Q: The target is a MIP18 family-like domain-containing protein: MVSETAVYEVLKGCYDPEIPINVVDLGLVYGVAVDGDAVIIDLTLTSVGCPLAGEVVAQVREAAKSLEGVSEATVNLVWSPPWMPNMASEEGKQMLSMMGVPI

The starting binder is a nanobody, numbered sequentially along its chain: EVQLVESGGGLVQPGRSLTLSCAASGFPFPLSHEGWYRQAPGKQRELVAAINGDGARYADSVKGRFTISRDNAKNSIYLQMNSLRPEDTALYYCAAVELVGGRLSLYWGQGTQVTVSS

Backbone model:
Amino acid sequence: MVSETAVYEVLKGCYDPEIPINVVDLGLVYGVAVDGDAVIIDLTLTSVGCPLAGEVVAQVREAAKSLEGVSEATVNLVWSPPWMPNMASEEGKQMLSMMGVPI
Amino acid sequence: EVQLVESGGGLVQPGRSLTLSCAASGFPFPLSHEGWYRQAPGKQRELVAAINGDGARYADSVKGRFTISRDNAKNSIYLQMNSLRPEDTALYYCAAVELVGGRLSLYWGQGTQVTVSS
Repeated sequence: MVSETAVYEVLKGCYDPEIPINVVDLGLVYGVAVDGDAVIIDLTLTSVGCPLAGEVVAQVREAAKSLEGVSEATVNLVWSPPWMPNMASEEGKQMLSMMGVPI
Repeated sequence: EVQLVESGGGLVQPGRSLTLSCAASGFPFPLSHEGWYRQAPGKQRELVAAINGDGARYADSVKGRFTISRDNAKNSIYLQMNSLRPEDTALYYCAAVELVGGRLSLYWGQGTQVTVSS
């Protein structure tokens, strides 16, 4: 049985192409659910209409599927609540601050 | 091995100056951003100054008093701290962001203590 913790760890290898911080530290993963061998991920992006959205979704789906015990991974793009920089982890906030993004 | 090594901290009287230094070594790729953070007891770590190829940025609380600079030949950054106040008392950290393959990594030094007191 795959754990939610294992899913979050593998997702730290997935990066936003506009703000090249991993999706977990950037605060883009709104939720992870595990149902047997199926993983469901609620993912947002830093902006609506990102032309690379499909690539980020594919990256996240394939990372989750790479986990032992996972046969299905579903990524739901969600837009509510809208992403804000204050949703980032402490490390994500420090990177954003260094890069000049207001928190 | 990747290292950031700070120096120059100490105990000084209000109104005096200090220069902090940070030497970077062991980074196989160019650093995209470098800077100084500080953390006072009971407070969150805050950005003090940052520098990249486009210039320098400062926290409002230090603007006009502190200057960040970079020496590319020595792979080092500096923080000139003038007109020090007791509220500048903190552990000062050097930080760097490395960009490799479209991925950012943040690195920290161990910190150098600055104490401003009568």

A: All the structures and outcomes here are predicted by computation, and none has been measured in an experiment.

Q: What does the binder edit V97->I, in CDR3, do?

A: It is expected to reduce affinity, so the starting design remains the incumbent. V97 rests against target M98, and isoleucine, one carbon larger, also reaches target M95 and M99. However, binder L99 loses its contact with target P20, so the extra bulk may come at the expense of packing elsewhere in the loop.

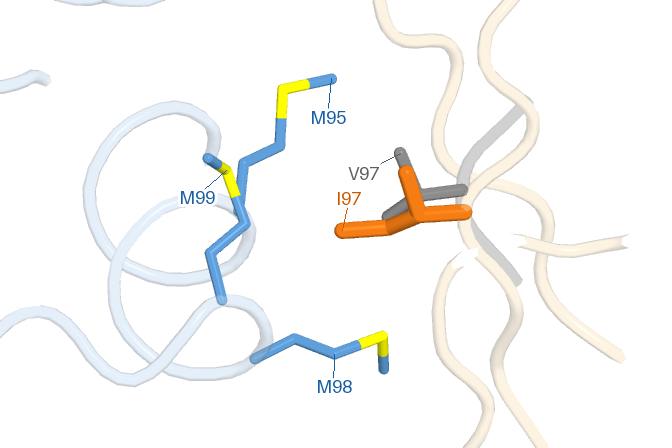
V97->I is shown with the old side chain in gray, the new one in orange, and target M95, M98 and M99 in blue. The close-ups each come from a single predicted structure, whose polar contacts are dashed; the text goes by what most predictions agree on, which may be fewer bonds.

Q: What about E34->M in CDR1?

A: Predicted binding is essentially unchanged, and the edit is dropped. Glutamate and methionine both only graze target M98, which may be why trading a charge for a hydrophobic chain matters so little. Binder V97 picks up target M99, to no evident benefit.

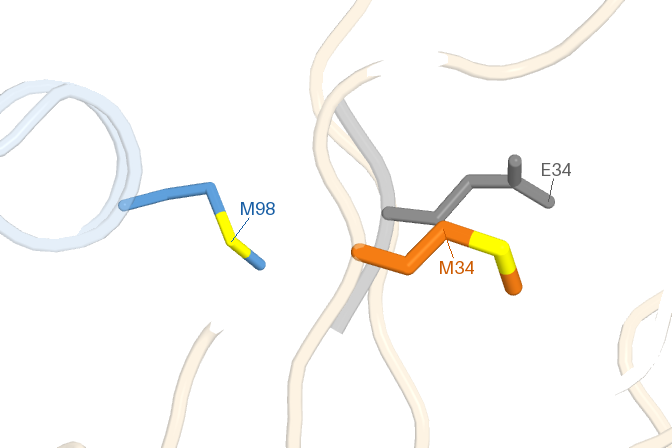
E34->M is shown beside target M98.

Q: How does L104->G in CDR3 fare?

A: This mutant is a better predicted binder and becomes the incumbent. L104 makes a backbone-to-backbone hydrogen bond with target P20 and lies against target P20 and M99. Glycine gives up the packing but keeps the bond. Lost contacts alone do not explain a gain, though a flexible residue with no side chain may let the loop make that bond with less strain.

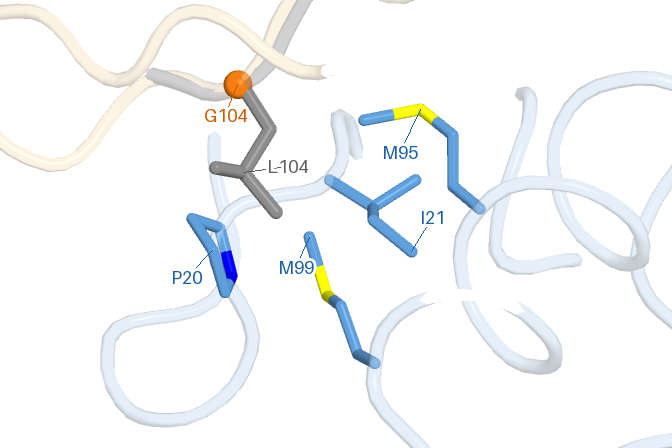
L104->G is shown with target P20, I21, M95 and M99.

Q: With G104 in place, what happens with H33->G in CDR1?

A: It is predicted to impair binding severely, so H33 stays. The histidine ring lies against target M98 and M99, whereas glycine only brushes M98. Methionines pack well against flat rings, and removing this one probably leaves them poorly covered.

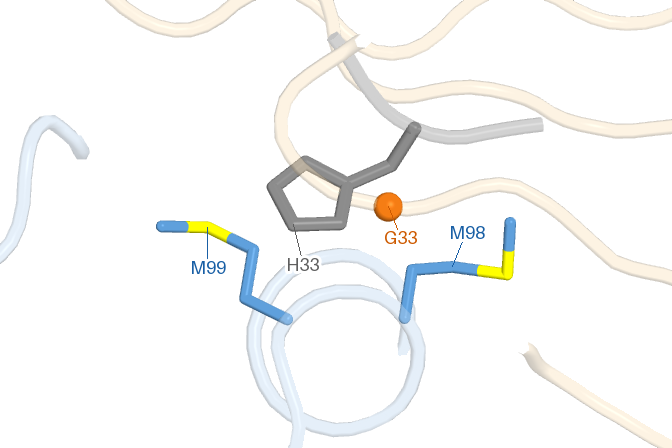
H33->G is shown next to target M98 and M99.

Q: And R103->L in CDR3?

A: The mutant is level with the incumbent by the score and is not kept. Arginine leans on target Y15. Leucine holds that contact and adds target I21 and N22, while binder L106 gains target E91. Touching more residues does not in itself raise predicted affinity.

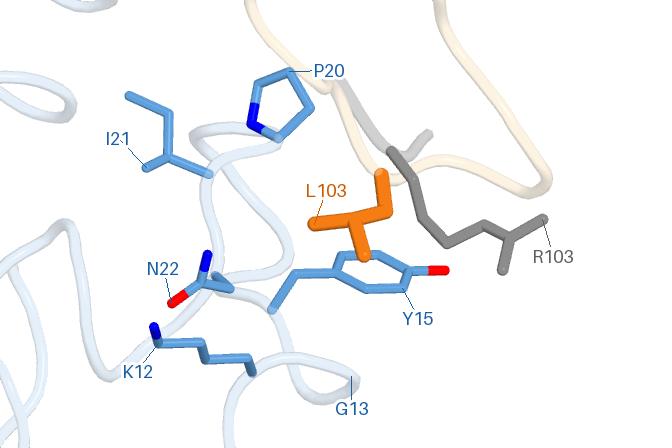
R103->L is shown among target K12, G13, Y15, P20, I21 and N22.

Q: What comes of F29->Y in CDR1?

A: It is expected to enhance affinity, and Y29 joins G104 in the incumbent. The edit adds a hydroxyl to the ring, but neither residue has a consistent contact with the target. Over in CDR2, binder A50 now meets target M98 and binder R57 meets target G100. The benefit therefore seems indirect, perhaps through a small change in how the loops sit.

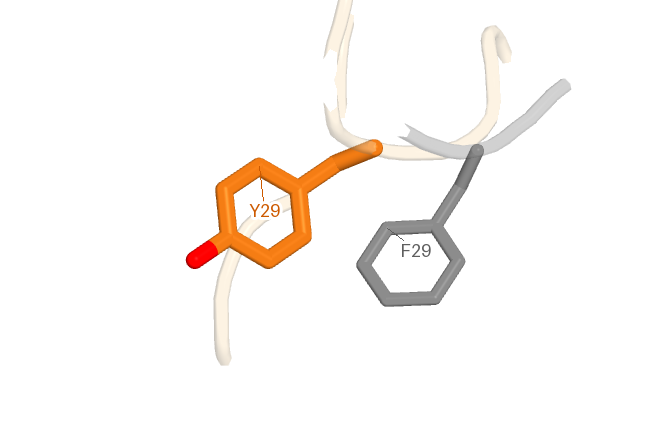
F29->Y is shown with no target residue near enough to be drawn.

Q: What is the effect of L99->F in CDR3?

A: It is expected to hurt badly, and leucine is retained. Binder L99 touches target P20, and phenylalanine touches both P20 and target M99. Around it, binder V97 switches from target M99 to M98, and the contacts of A50 with target M98 and R57 with target G100 disappear. The larger, rigid ring seems to win its extra contact by unsettling its neighbors.

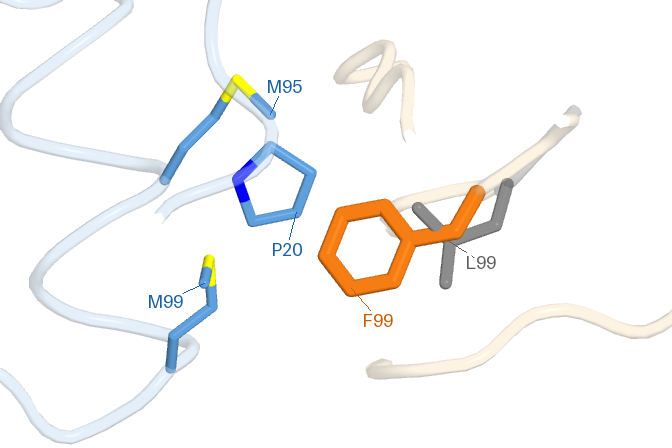
L99->F is shown with target P20, M95 and M99.

Q: How does R103->W compare with the incumbent?

A: It is a far poorer predicted binder and is discarded. In this incumbent, R103 both rests on target Y15 and donates a hydrogen bond to the backbone of target G13. Tryptophan keeps only the Y15 contact, and binder A50 parts from target M98. Since leucine was tolerated earlier and cannot make that side-chain bond either, the bulk of tryptophan may matter more than the missing bond.

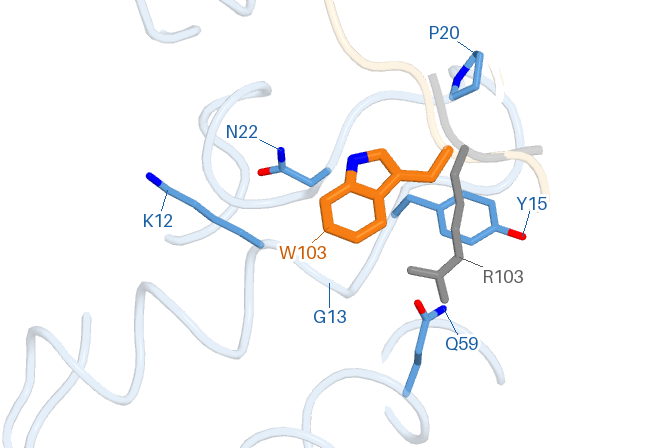
R103->W is shown among target K12, G13, Y15, P20, N22 and Q59.

Q: What does R57->A do in CDR2?

A: It is expected to reduce affinity sharply, so R57 remains. Arginine hydrogen-bonds to the backbone of target S97 and M98 and touches target G100. Alanine merely contacts M98, and the binder shifts on the target. Backbone carbonyls near the end of a helix are good partners for a long, positively charged donor, so R57 probably helps fix the binder's orientation.

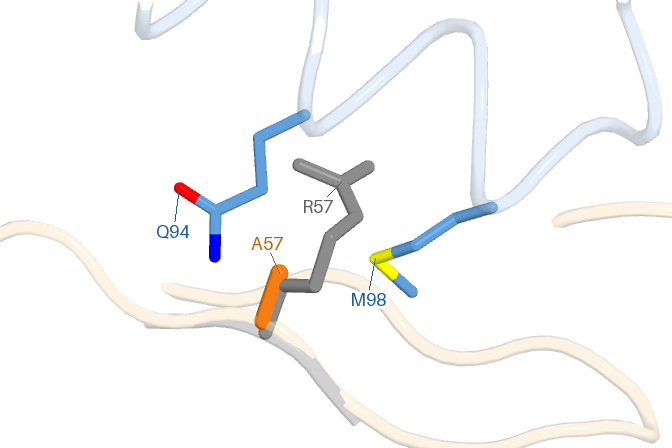
R57->A is shown near target Q94 and M98, with the old binder laid onto the new pose.

Q: And A50->S, also in CDR2?

A: It makes no appreciable difference to predicted binding, and A50 is kept. Serine preserves alanine's contact with target M98 and adds a hydrogen bond to that residue's backbone. Meanwhile, binder R57 loses its bonds to the backbone of target S97 and M98. The new hydroxyl may compete with the arginine, so that gain and loss roughly cancel.

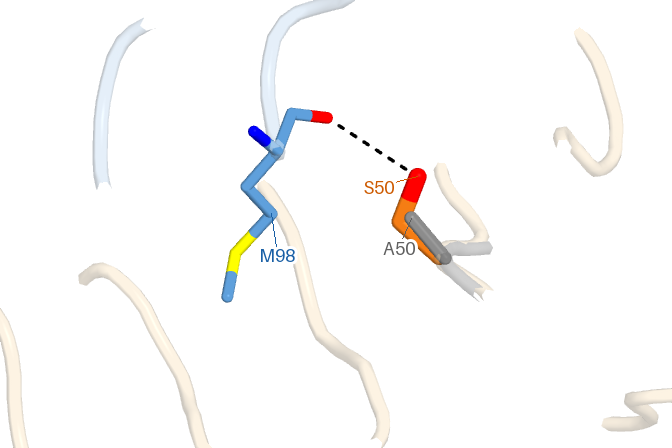
A50->S is shown beside target M98.

Q: Back in CDR3, how does V97->T turn out?

A: The mutant is inferior by the score and is set aside. Valine in this incumbent sits against target M95 and M99, while threonine contacts only target M98. Binder L106 gains M98 and binder A50 loses it. Threonine has much the same shape as valine but replaces a methyl with a hydroxyl, which probably suits these nonpolar methionines less well.

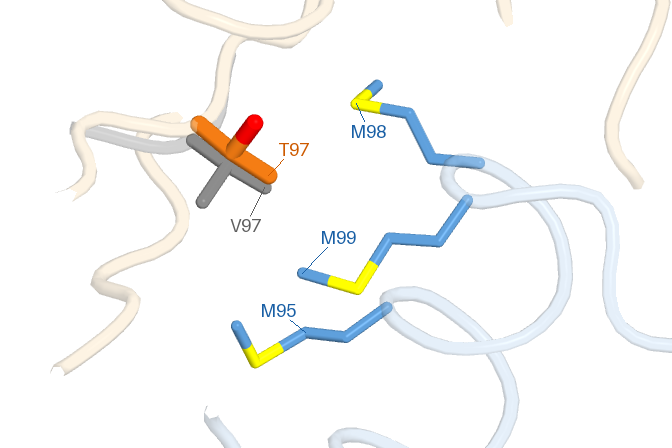
V97->T is shown with target M95, M98 and M99.

Q: What about L106->T, further along CDR3?

A: This edit is predicted to impair binding greatly, and L106 stays. Leucine lies along the target's helical surface at E91 and M95. With threonine, the binder cannot be placed reliably, so there are no new contacts to interpret. A plausible reading is that a short, polar side chain cannot cover M95 as leucine does.

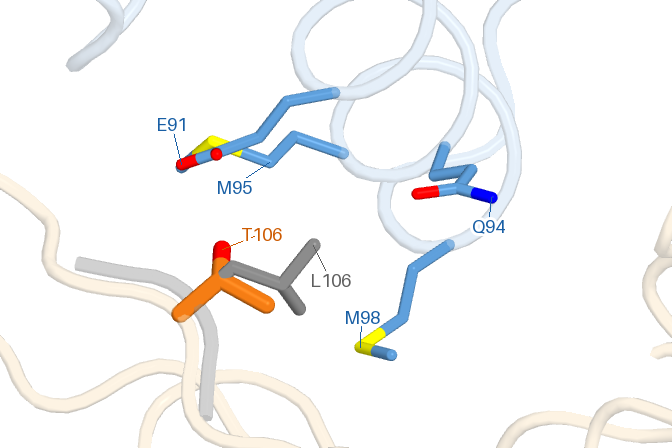
L106->T is shown near target E91, Q94, M95 and M98, with the mutant laid onto the earlier design's pose.

Q: What happens next door with S105->R?

A: Expected affinity stays about where it was, and the incumbent keeps serine. Either residue makes only glancing contact with target M95. Tolerance of such a large, charged replacement suggests that this side chain points mostly toward solvent.

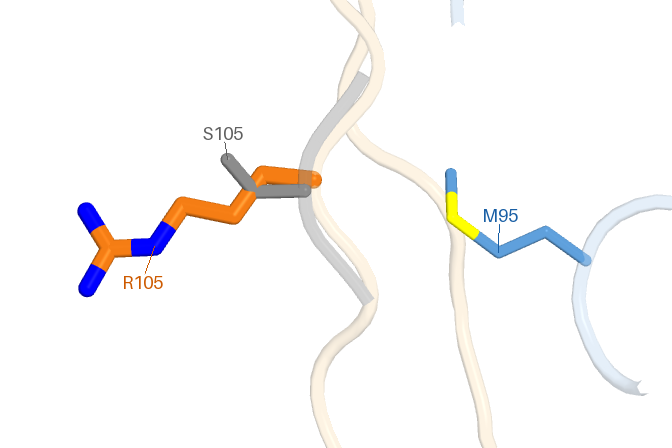
S105->R is shown beside target M95.

Q: How does G104->M fare?

A: It is far inferior by the score and is not carried forward. Methionine rests against target P20, but the backbone hydrogen bond that glycine makes with P20 is gone. Binder R103 also loses its bond to target G13, and A50 loses target M98. New contacts of binder V97 with target M98 and L106 with target Q94 do not make up for this. A long side chain here may push CDR3 out of position.

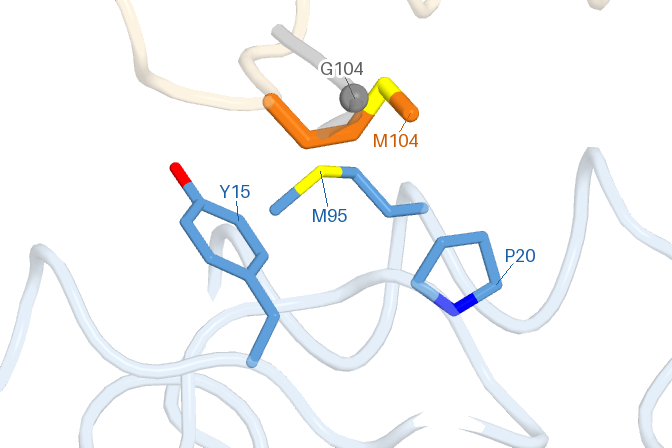
G104->M is shown with target Y15, P20 and M95.

Q: And G104->L, which restores the starting residue?

A: It is expected to hurt considerably, so G104 stays. Leucine keeps the backbone bond with target P20 and adds packing against target P20, I21 and M99, while binder V97 gains target M98. As with methionine, though, R103 loses its bond to target G13 and A50 loses M98. The P20 bond alone thus cannot explain the preference for glycine. More likely, bulk at this position disturbs the fit around it.

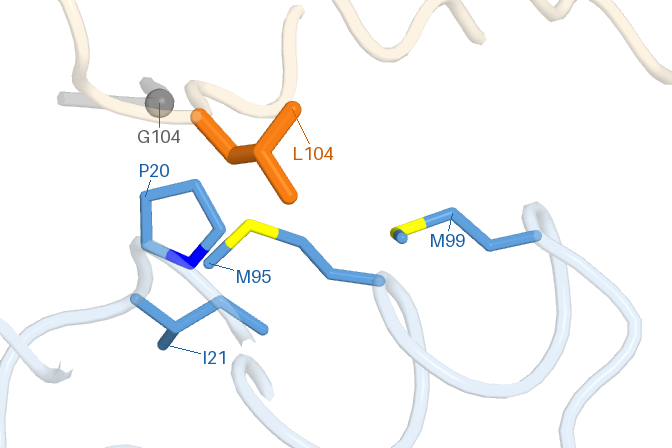
G104->L is shown with target P20, I21, M95 and M99.

Q: What does V97->I do in the incumbent carrying Y29 and G104?

A: Here it is predicted to improve binding, and the mutant becomes the incumbent. Valine touches target M95 and M99, and isoleucine spans M95, M98 and M99. Binder A95 also gains target M98, while A50 loses it. The same edit was unfavorable in the starting design, where it cost binder L99 its contact with target P20, but this time that contact survives. G104 may give the loop room for isoleucine, although no mutant separates its influence from that of Y29.

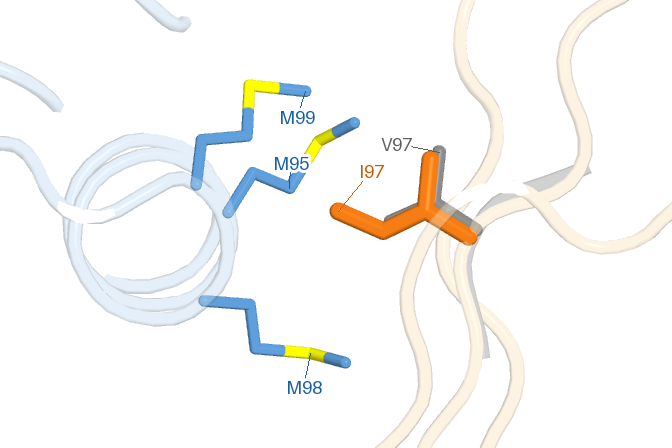
V97->I is shown against target M95, M98 and M99.

Q: Which design comes out best overall?

A: The one combining F29->Y, V97->I and L104->G. It is a far better predicted binder than the start, and its interface is modelled with confidence. Its sequence is: EVQLVESGGGLVQPGRSLTLSCAASGFPYPLSHEGWYRQAPGKQRELVAAINGDGARYADSVKGRFTISRDNAKNSIYLQMNSLRPEDTALYYCAAIELVGGRGSLYWGQGTQVTVSS

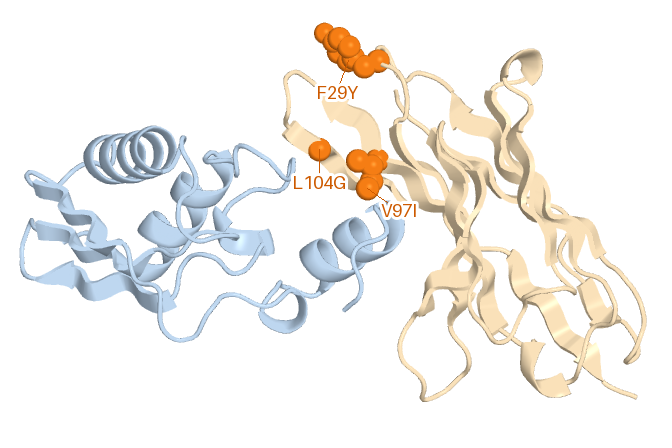
The whole final complex is shown with the target in pale blue, the binder in pale orange, and the side chains that differ from the start as orange spheres.

Q: So what does this target want from a binder?

A: The predictions favor close, largely nonpolar cover for the target's helical methionines M95, M98 and M99. On the binder, that means the ring of H33, leucine at 106 and a branched hydrophobic residue at 97, preferably isoleucine once Y29 and G104 are present. They also favor R57 as a hydrogen-bond donor to the backbone of target S97 and M98. In the framework, Y37 bonds to the backbone of target Q94 and touches Q94 and M98, W108 meets Q94, and L47 meets target S97, though no edit tests these three.

At the target's loop residues, the preference is for modest size: binder L99 against target P20, glycine at 104 bonding to the P20 backbone, and arginine at 103 against target Y15, with leucine tolerated there in an earlier design. Tyrosine at 29 is favored without any steady contact of its own, while the edits at 34, 50 and 105 change little.

The predictions argue against stripping the side chain from 33 or 57, putting polar threonine at 97 or 106, placing a large aromatic at 99 or 103, and adding bulk at 104. An extra contact is no guarantee of higher predicted affinity, and the value of an edit can depend on the residues already in place.